Mutating a nanobody directed at bacterial phosphonoacetate hydrolase

Target sequence: MTDDVTKDSNGNILADGDSVTLIKDLKVKGSGGVTLKRGTLVKNIRLTGDTDEIEANVDKVRGLVLRTEFVKKA

Starting nanobody (VHH) sequence: EVQLQASGGGFVQPGGSLRLSCAASGAISSIDAMGWFRQAPGKEREFVSAITTRSPPKHYYADSVKGRFTISRDNSKNTVYLQMNSLRAEDTATYYCAWRDKEYEDVSTIYWGQGTQVTVSS

This is the structural model for those sequences.
């Protein structure tokens, strides 16, 4: 069993191109105070080399890094 | 604002090596990590490698490059290097230097610089 696998908040495996939803509100710095609401669908995620996070574009925000503990696989 | 200047791309035969460099200037205190992404024609941009700016730094690699690529950082010059060994045709892509700002309320953002072409072909 390796810990090099990216998993959502429920332990489901995440891969490039997957969709997730936010399990809590997240406030994005520098975008006019934009808040991404709990339940927001985030499509086409990209894995990073850090299994605790993913990267995605959400609405108008590019390059957003989200902790996997705050998402669940859609 | 942070400016990135990348260099070191080029043409190489399979099995060869290249070293990419990326220097950061400007508001460098905002940088939490620097690294590299790549994008081949018709494909999505994908993560390659990153290094954090803290001491000691953490190093991250995509599975596809582990054991072949090594990322390093020169703190005095705010420059990261990507040593790419044992290159394969699949490594052909535009390589983008990138930086990540410090996390704020559980979120951070990645910003990308201009790309440099790496071509691996017989």
């Amino acid at each position: 069993m390796t810990d090099d696998v990216t998993k959502d908040s429920n332990g489901n495996i995440l891969a490039d191109g997957d969709s997730v939803t936010l399990i809590k509100d997240l406030k994005v710095k520098g975008s006019g105070g934009v808040t991404l609401k709990r339940g927001t669908l985030v499509k086409n995620i990209r894995l990073t080399g850090d299994t605790d996070e993913i990267e995605a574009n959400v609405d108008k925000v590019r390059g957003l890094v989200l902790r996997t503990e705050f998402v669940k696989k859609a | 604002e942070v400016q990135l200047q990348a260099s070191g791309g080029g043409f190489v035969q399979p099995g060869g090596s290249l070293r990419l460099s990326c220097a950061a200037s400007g508001a460098i205190s905002s940088i939490d990590a620097m690294g590299w992404f790549r994008q081949a024609p018709g494909k999505e941009r994908e993560f390659v490698s990153a290094i954090t700016t803290r001491s000691p730094p953490k190093h991250y690699y995509a599975d596809s490059v582990k054991g072949r690529f090594t990322i390093s950082r020169d703190n005095s010059k705010n420059t990261v290097y990507l040593q790419m060994n044992s290159l394969r045709a699949e490594d052909t892509a535009t390589y983008y230097c990138a930086w990540r700002d410090k996390e704020y309320e559980d979120v951070s953002t990645i910003y990308w610089g201009q790309g440099t072409q790496v071509t691996v072909s017989s």

Residues are numbered sequentially along each chain, not by an antibody convention. The site consisted of several target strands and their neighboring loops, with hydrophobic L26, L64, V65 and F70 lying among charged K24, K29, E53, E55 and R67. The binder's CDR3 loop made most of the contacts, including backbone hydrogen bonds to target G63 and V65. Binder framework residues E44, F47 and Y60 lay against target R46 and T48 to D50, and framework W112 against target E55 and G63.

All structures and binding effects described here were computed, and however plausible, none was measured. Each trial was made from the reference, the best design up to that point, and compared with it. The starting nanobody was the first reference.

1. The first trial combined E103F, D106E and I110D in the binder. E103 had formed a salt bridge with target R67, and D106 had paired with target K24 and R67 while touching F70. I110 had rested on target E55 and V65, with a backbone hydrogen bond to G63. The prediction, in short, was far worse binding. The variant could not be placed reliably. Removing a salt bridge and setting an acid beside target E55 were both plausible costs, but could not be separated.

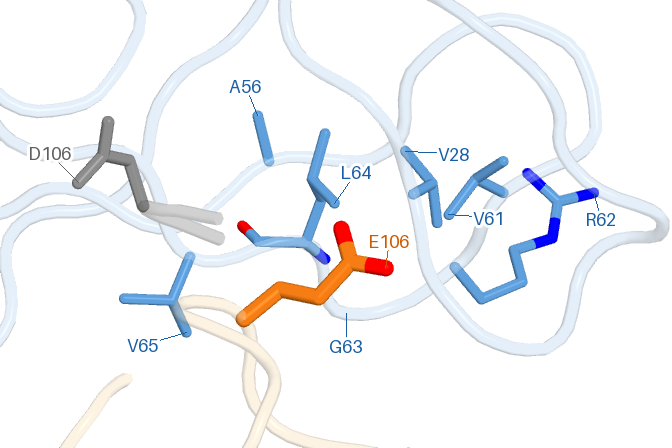
D106E overlaid on the earlier design's pose near target V61 to V65, with the old side chain gray, the new one orange and target residues blue. Throughout, dashed lines are the polar contacts of just the one model drawn; the description keeps to bonds found in a majority of the models.

2. R100N replaced the binder arginine that formed a salt bridge with target E53. The predicted consequence for complex formation was a large loss. No dependable binding mode emerged. Asparagine is short and neutral, so it probably could not stand in for the positive charge.

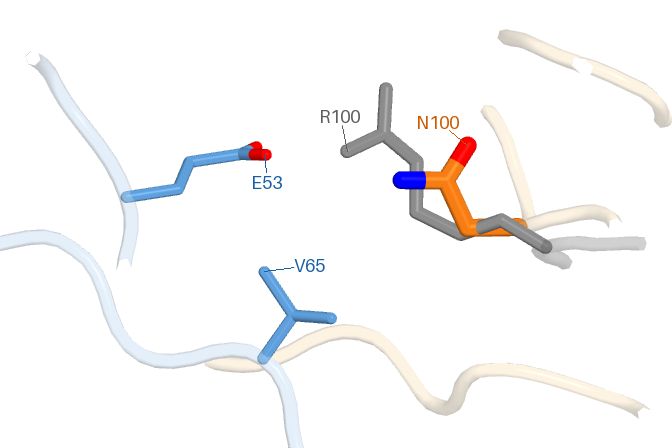
R100N with target E53 and V65.

3. D106E, S108K and T109P were tried together. Binder D106 had engaged target K24, R67 and F70, S108 had made a backbone hydrogen bond to target V65, and T109 had only grazed target R62 to L64. The substitutions were predicted to reduce affinity sharply, and left the binder's position uncertain. Proline lacks an amide hydrogen and restricts the backbone, so it may have disturbed the pairing on either side, though the other mutations could also have been responsible.

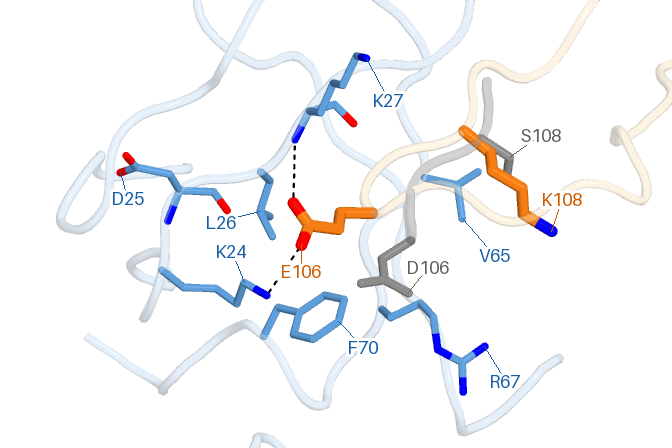
D106E and S108K with target K24, V65, R67 and F70.

4. This trial joined Y104K, D106P and I110A. Binder Y104 had lain against target K29, D106 against K24, R67 and F70, and I110 against E55 and V65. The modelled interaction lost much of the reference's strength. No trustworthy complex was obtained. Possible causes included a lysine facing another lysine, a stiffened loop without its acid, and an alanine too small to cover target V65.

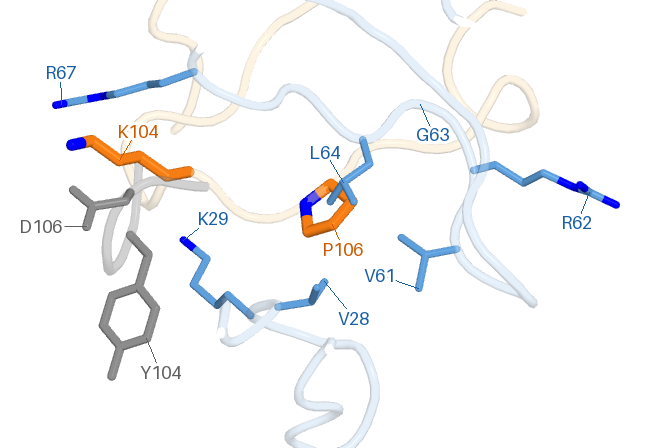
D106P and Y104K overlaid on the earlier design's pose, with target K29, L64 and R67.

5. V107M altered the binder valine nestled against target L26 and L64. The binder ended up with far worse predicted binding, and had no well-defined position on the target. Methionine is also hydrophobic, so shape was the likely problem. A compact, branched valine may have fitted where a longer, flexible chain did not.

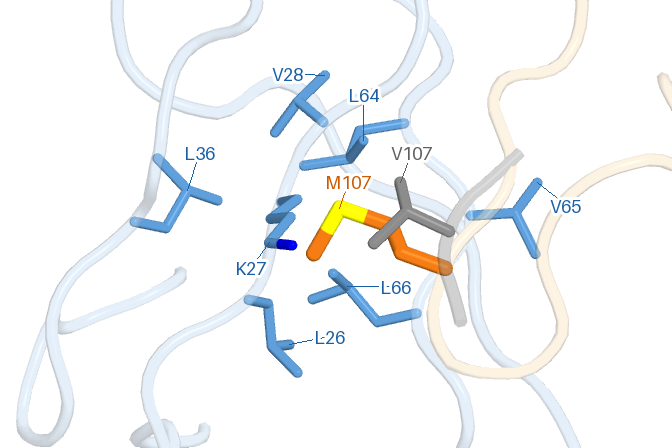
V107M among target L26, V28, L36 and L64.

6. T109R changed the binder threonine that made only glancing contact with target R62, G63 and L64. Predicted affinity improved over the reference, and this variant became the new reference. R109 lay along target V61 and L64 and hydrogen-bonded to target S31 and the backbone of R62. Arginine probably suited the position because its long stem could cover hydrophobic surface while its tip donated hydrogen bonds.

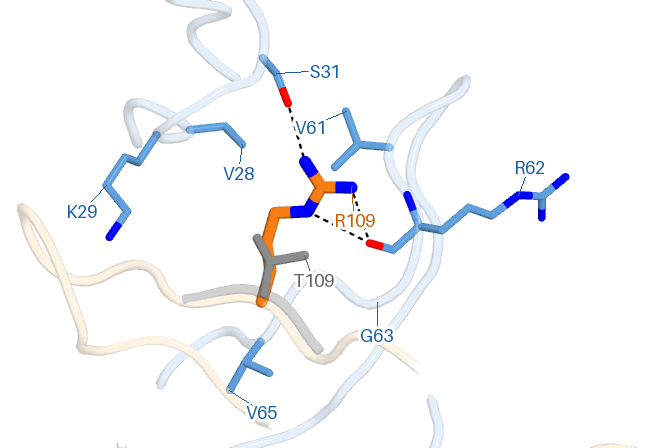
T109R with target S31, V61 and R62.

7. K102Q, Y104D and D106W came next. Binder K102 had brushed target K29, and Y104 had rested against it. In the new reference, D106 paired with target K24 and touched F70, but no longer bridged to R67. In brief, much worse binding was likely. The variant could not be located with any certainty. Aspartate may have offered too little surface to the stem of target K29, or tryptophan may have been too bulky beside F70.

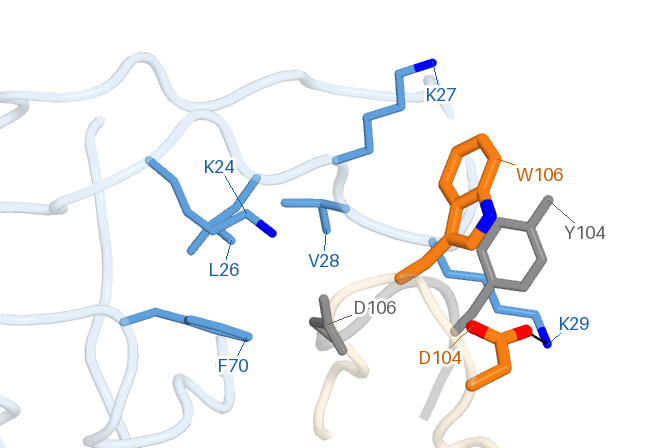
D106W and Y104D with target K24, K29 and F70.

8. R100K, Y104I and D106N were introduced together. Binder R100 had paired with target E53, Y104 had contacted K29, and D106 had engaged K24 and F70. The computed effect on complex formation was a gain, and the variant became the reference, with R109 retained. K100 kept the salt bridge to target E53 and added contact with V65. I104 still lay against target K29, while N106 touched F70 without a salt bridge to K24, which was therefore apparently dispensable. The extra contact at V65 may have helped, but no single mutation could be credited.

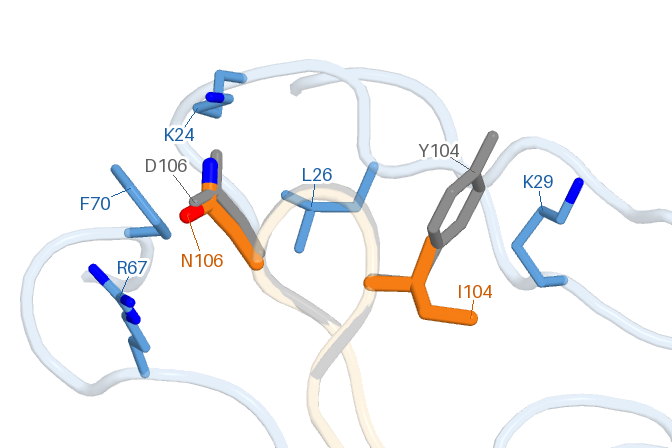
D106N and Y104I with target K24, K29 and F70.

9. This trial combined E103Q, I104L and I110V. Binder E103 had bridged to target R67, I104 had touched K29, and I110 had covered E55 and V65. Despite their conservative character, the substitutions greatly reduced predicted affinity. Q103 scarcely reached target R67, and V110 kept only its backbone bond to G63, while L104 still met K29. New contacts from binder E44 to target N44 and from binder E105 to target K27 did not compensate. The lost charge pair and the reduced packing were the likely costs.

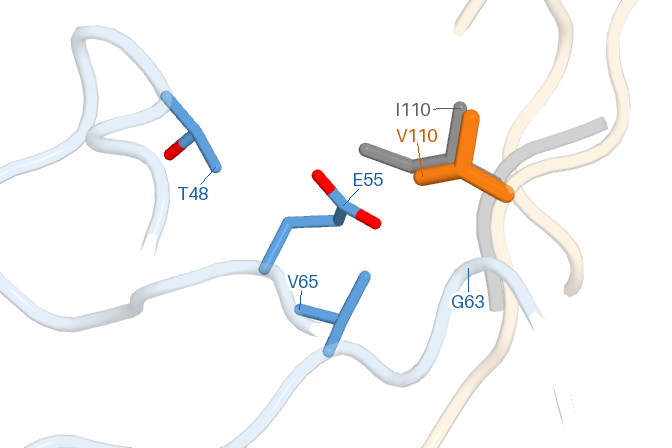
I110V with target E55, G63 and V65.

10. K100I replaced the binder lysine that paired with target E53 and leaned on V65. The interaction was predicted to be much weaker than that of the reference, and no credible arrangement was found. Isoleucine could offer hydrophobic surface but no charge. Together with R100N, this suggested that target E53 needed a positive partner.

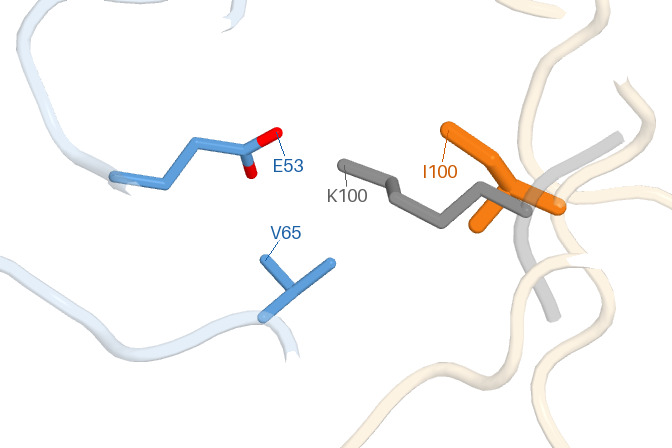
K100I overlaid on the earlier design's pose, with target E53 and V65.

11. S108R enlarged the binder residue whose backbone hydrogen-bonded to target V65. The binder came out far worse in predicted binding. The backbone bond survived, and binder V107 gained contacts with target K27 and L66, but the salt bridge from binder E103 to target R67 disappeared. The large, positive side chain may have shifted the loop or competed for E103.

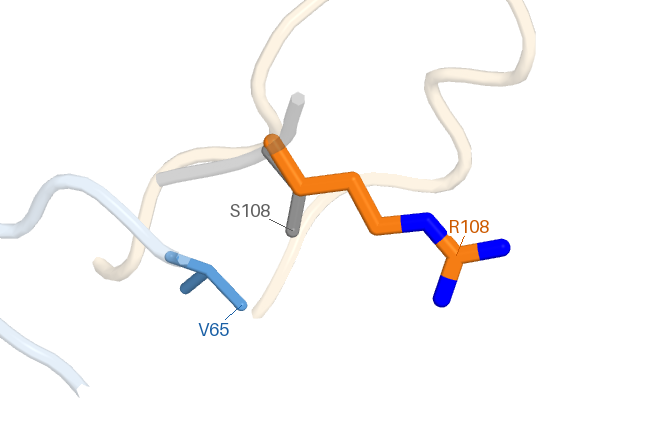
S108R with target V65.

12. K100L, I104F and N106E were tested as a set. Binder K100 had engaged target E53 and V65, I104 had touched K29, and N106 had touched F70. Predicted affinity was greatly diminished relative to the reference. The complex was too uncertain for contacts to be read. Losing the charge at position 100 could have been enough, so little was learned about the other two mutations.

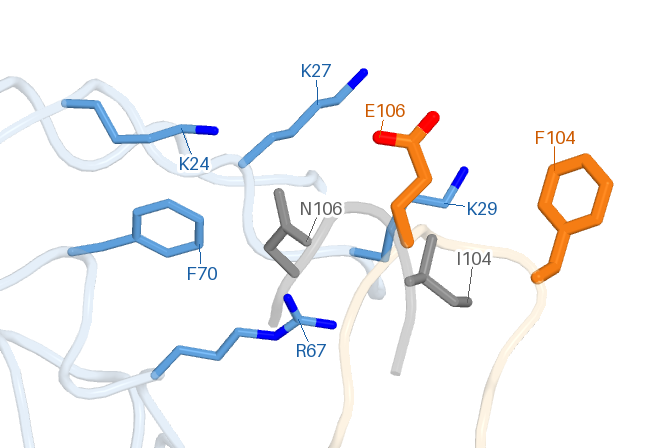
N106E and I104F overlaid on the earlier design's pose, with target K24, K29 and F70.

13. This variant carried I104R, S108T and I110L. Binder I104 had contacted target K29, S108 had bonded to the V65 backbone, and I110 had met E55, V65 and G63. Put briefly, far worse binding was expected. L110 preserved its contacts, T108 added contact with target V65, and binder N106 and V107 found new ones around target K27 and K29. However, R104 now pressed against the like-charged target R67. Binder E103 lost target R67, N106 lost F70, and W112 lost E55. Repulsion may have rearranged the loop, although the mutations were not tested separately.

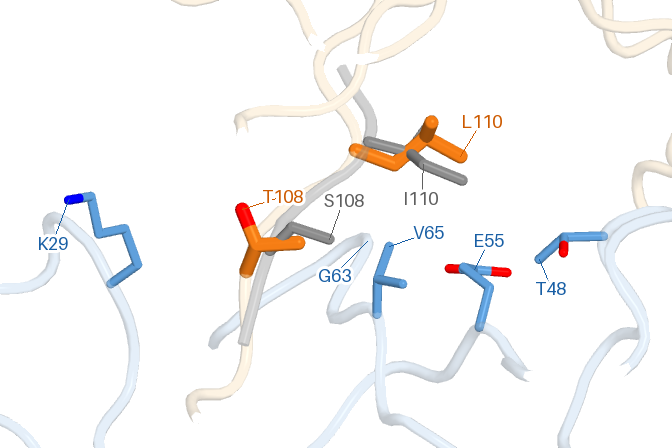
I110L and S108T with target E55, G63 and V65.

14. I104Y, N106S and R109S were made together. Binder I104 had touched target K29 and N106 had touched F70, while R109 had lain on V61 and bonded to the R62 backbone. The modelled result for complex formation was a loss. Y104 and S106 kept the same partners, but S109 only skimmed target G63 to V65. The missing arginine contacts were the likeliest cause, consistent with trial 6, though the other mutations may have contributed.

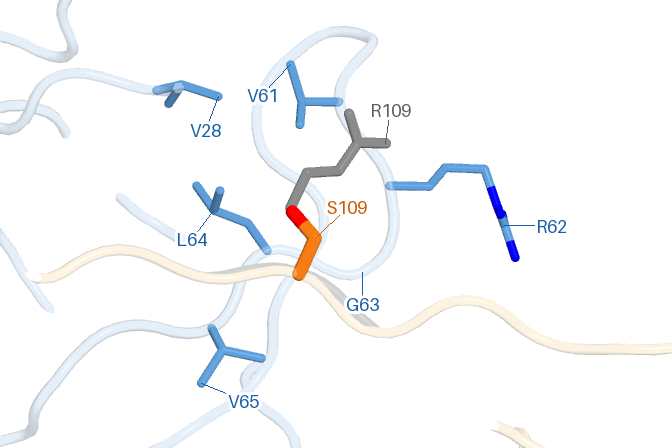
R109S with target V61 to V65.

15. The next combination was K100H, N106G and R109E. Binder K100 had engaged target E53 and V65, N106 had met F70, and R109 had reached V61 and R62. These substitutions were computed to reduce affinity severely, and gave no reliable placement. Histidine is mostly uncharged at neutral pH, glycine has no side chain to offer target F70, and glutamate cannot donate arginine's hydrogen bonds. Any of these could have mattered.

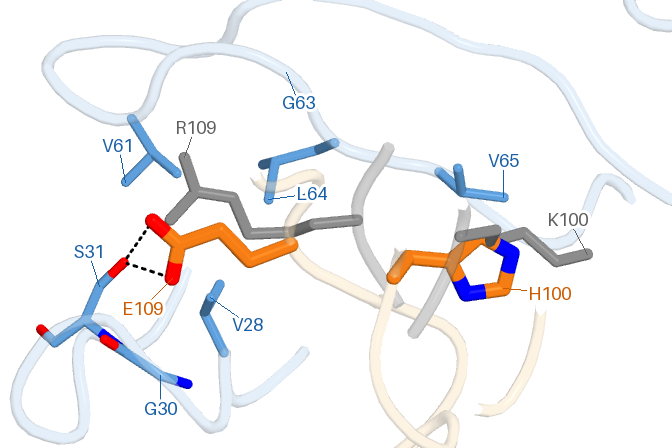
R109E and K100H with target S31, V61, L64 and V65.

16. S108L put a hydrophobic side chain on the binder residue whose backbone paired with target V65. The variant's predicted interaction fell far short of the reference, and its binding mode remained unresolved. Since both leucine and arginine fared badly as single mutations, bulk seemed a likelier explanation than charge, although the contacts did not establish this.

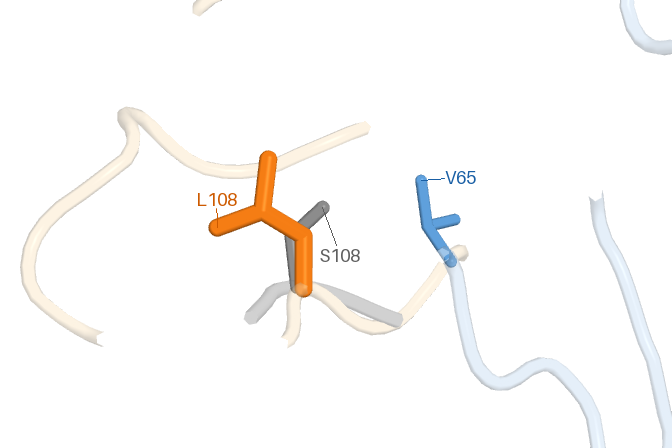
S108L with target V65.

17. E103D shortened the binder acid that formed a salt bridge with target R67. The binder ended up with worse predicted binding. D103 kept the charge but made only marginal contact with target R67. Aspartate is one methylene shorter than glutamate, and probably could not span the gap.

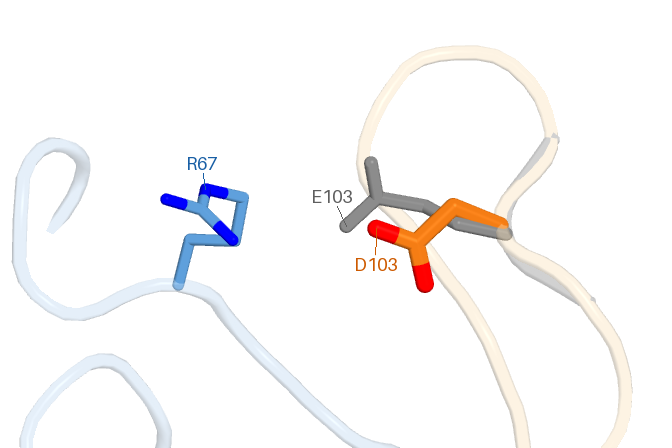
E103D with target R67.

The best design overall was that of trial 8, which carried R100K, Y104I, D106N and T109R. It was predicted to bind better than the starting nanobody, and its interface was modelled with moderate confidence. That interface also included a salt bridge from binder framework K66 to target D4.

Final sequence: EVQLQASGGGFVQPGGSLRLSCAASGAISSIDAMGWFRQAPGKEREFVSAITTRSPPKHYYADSVKGRFTISRDNSKNTVYLQMNSLRAEDTATYYCAWKDKEIENVSRIYWGQGTQVTVSS

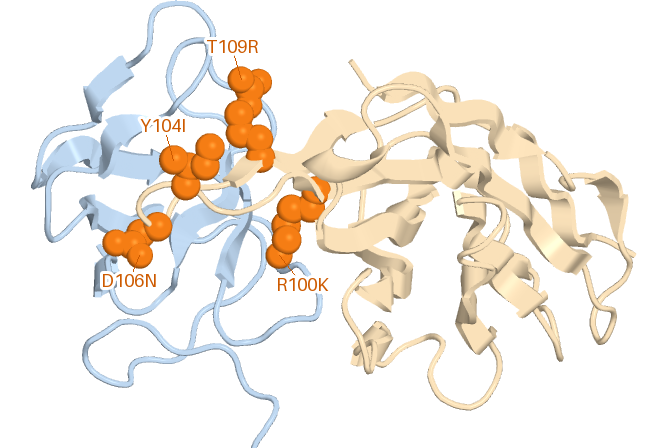
The whole final complex, with the target pale blue, the binder pale orange and the side chains that differ from the start as orange spheres.

Against this target, the predictions favored a CDR3 whose backbone bonded to target G63 and V65, supported by well-placed charges. Binder position 100 called for lysine or arginine opposite target E53. Position 103 called for the full reach of glutamate toward target R67, and every variant seen to lose that bridge fared worse. Arginine was favored at 109, extending to target V61 and the R62 backbone.

Shape appeared to matter between and beside these residues, with valine preferred at 107 against target L26 and a small serine at 108. Isoleucine at 110 covered target E55 and V65, while isoleucine at 104 and asparagine at 106 served against target K29 and F70, although these three positions were never varied alone. The framework contacts of binder E44, F47, Y60 and W112 persisted but were untested. The predictions argued against an uncharged residue at 100, a shorter acid at 103, methionine at 107, bulk at 108 and, less certainly, a positive charge at 104.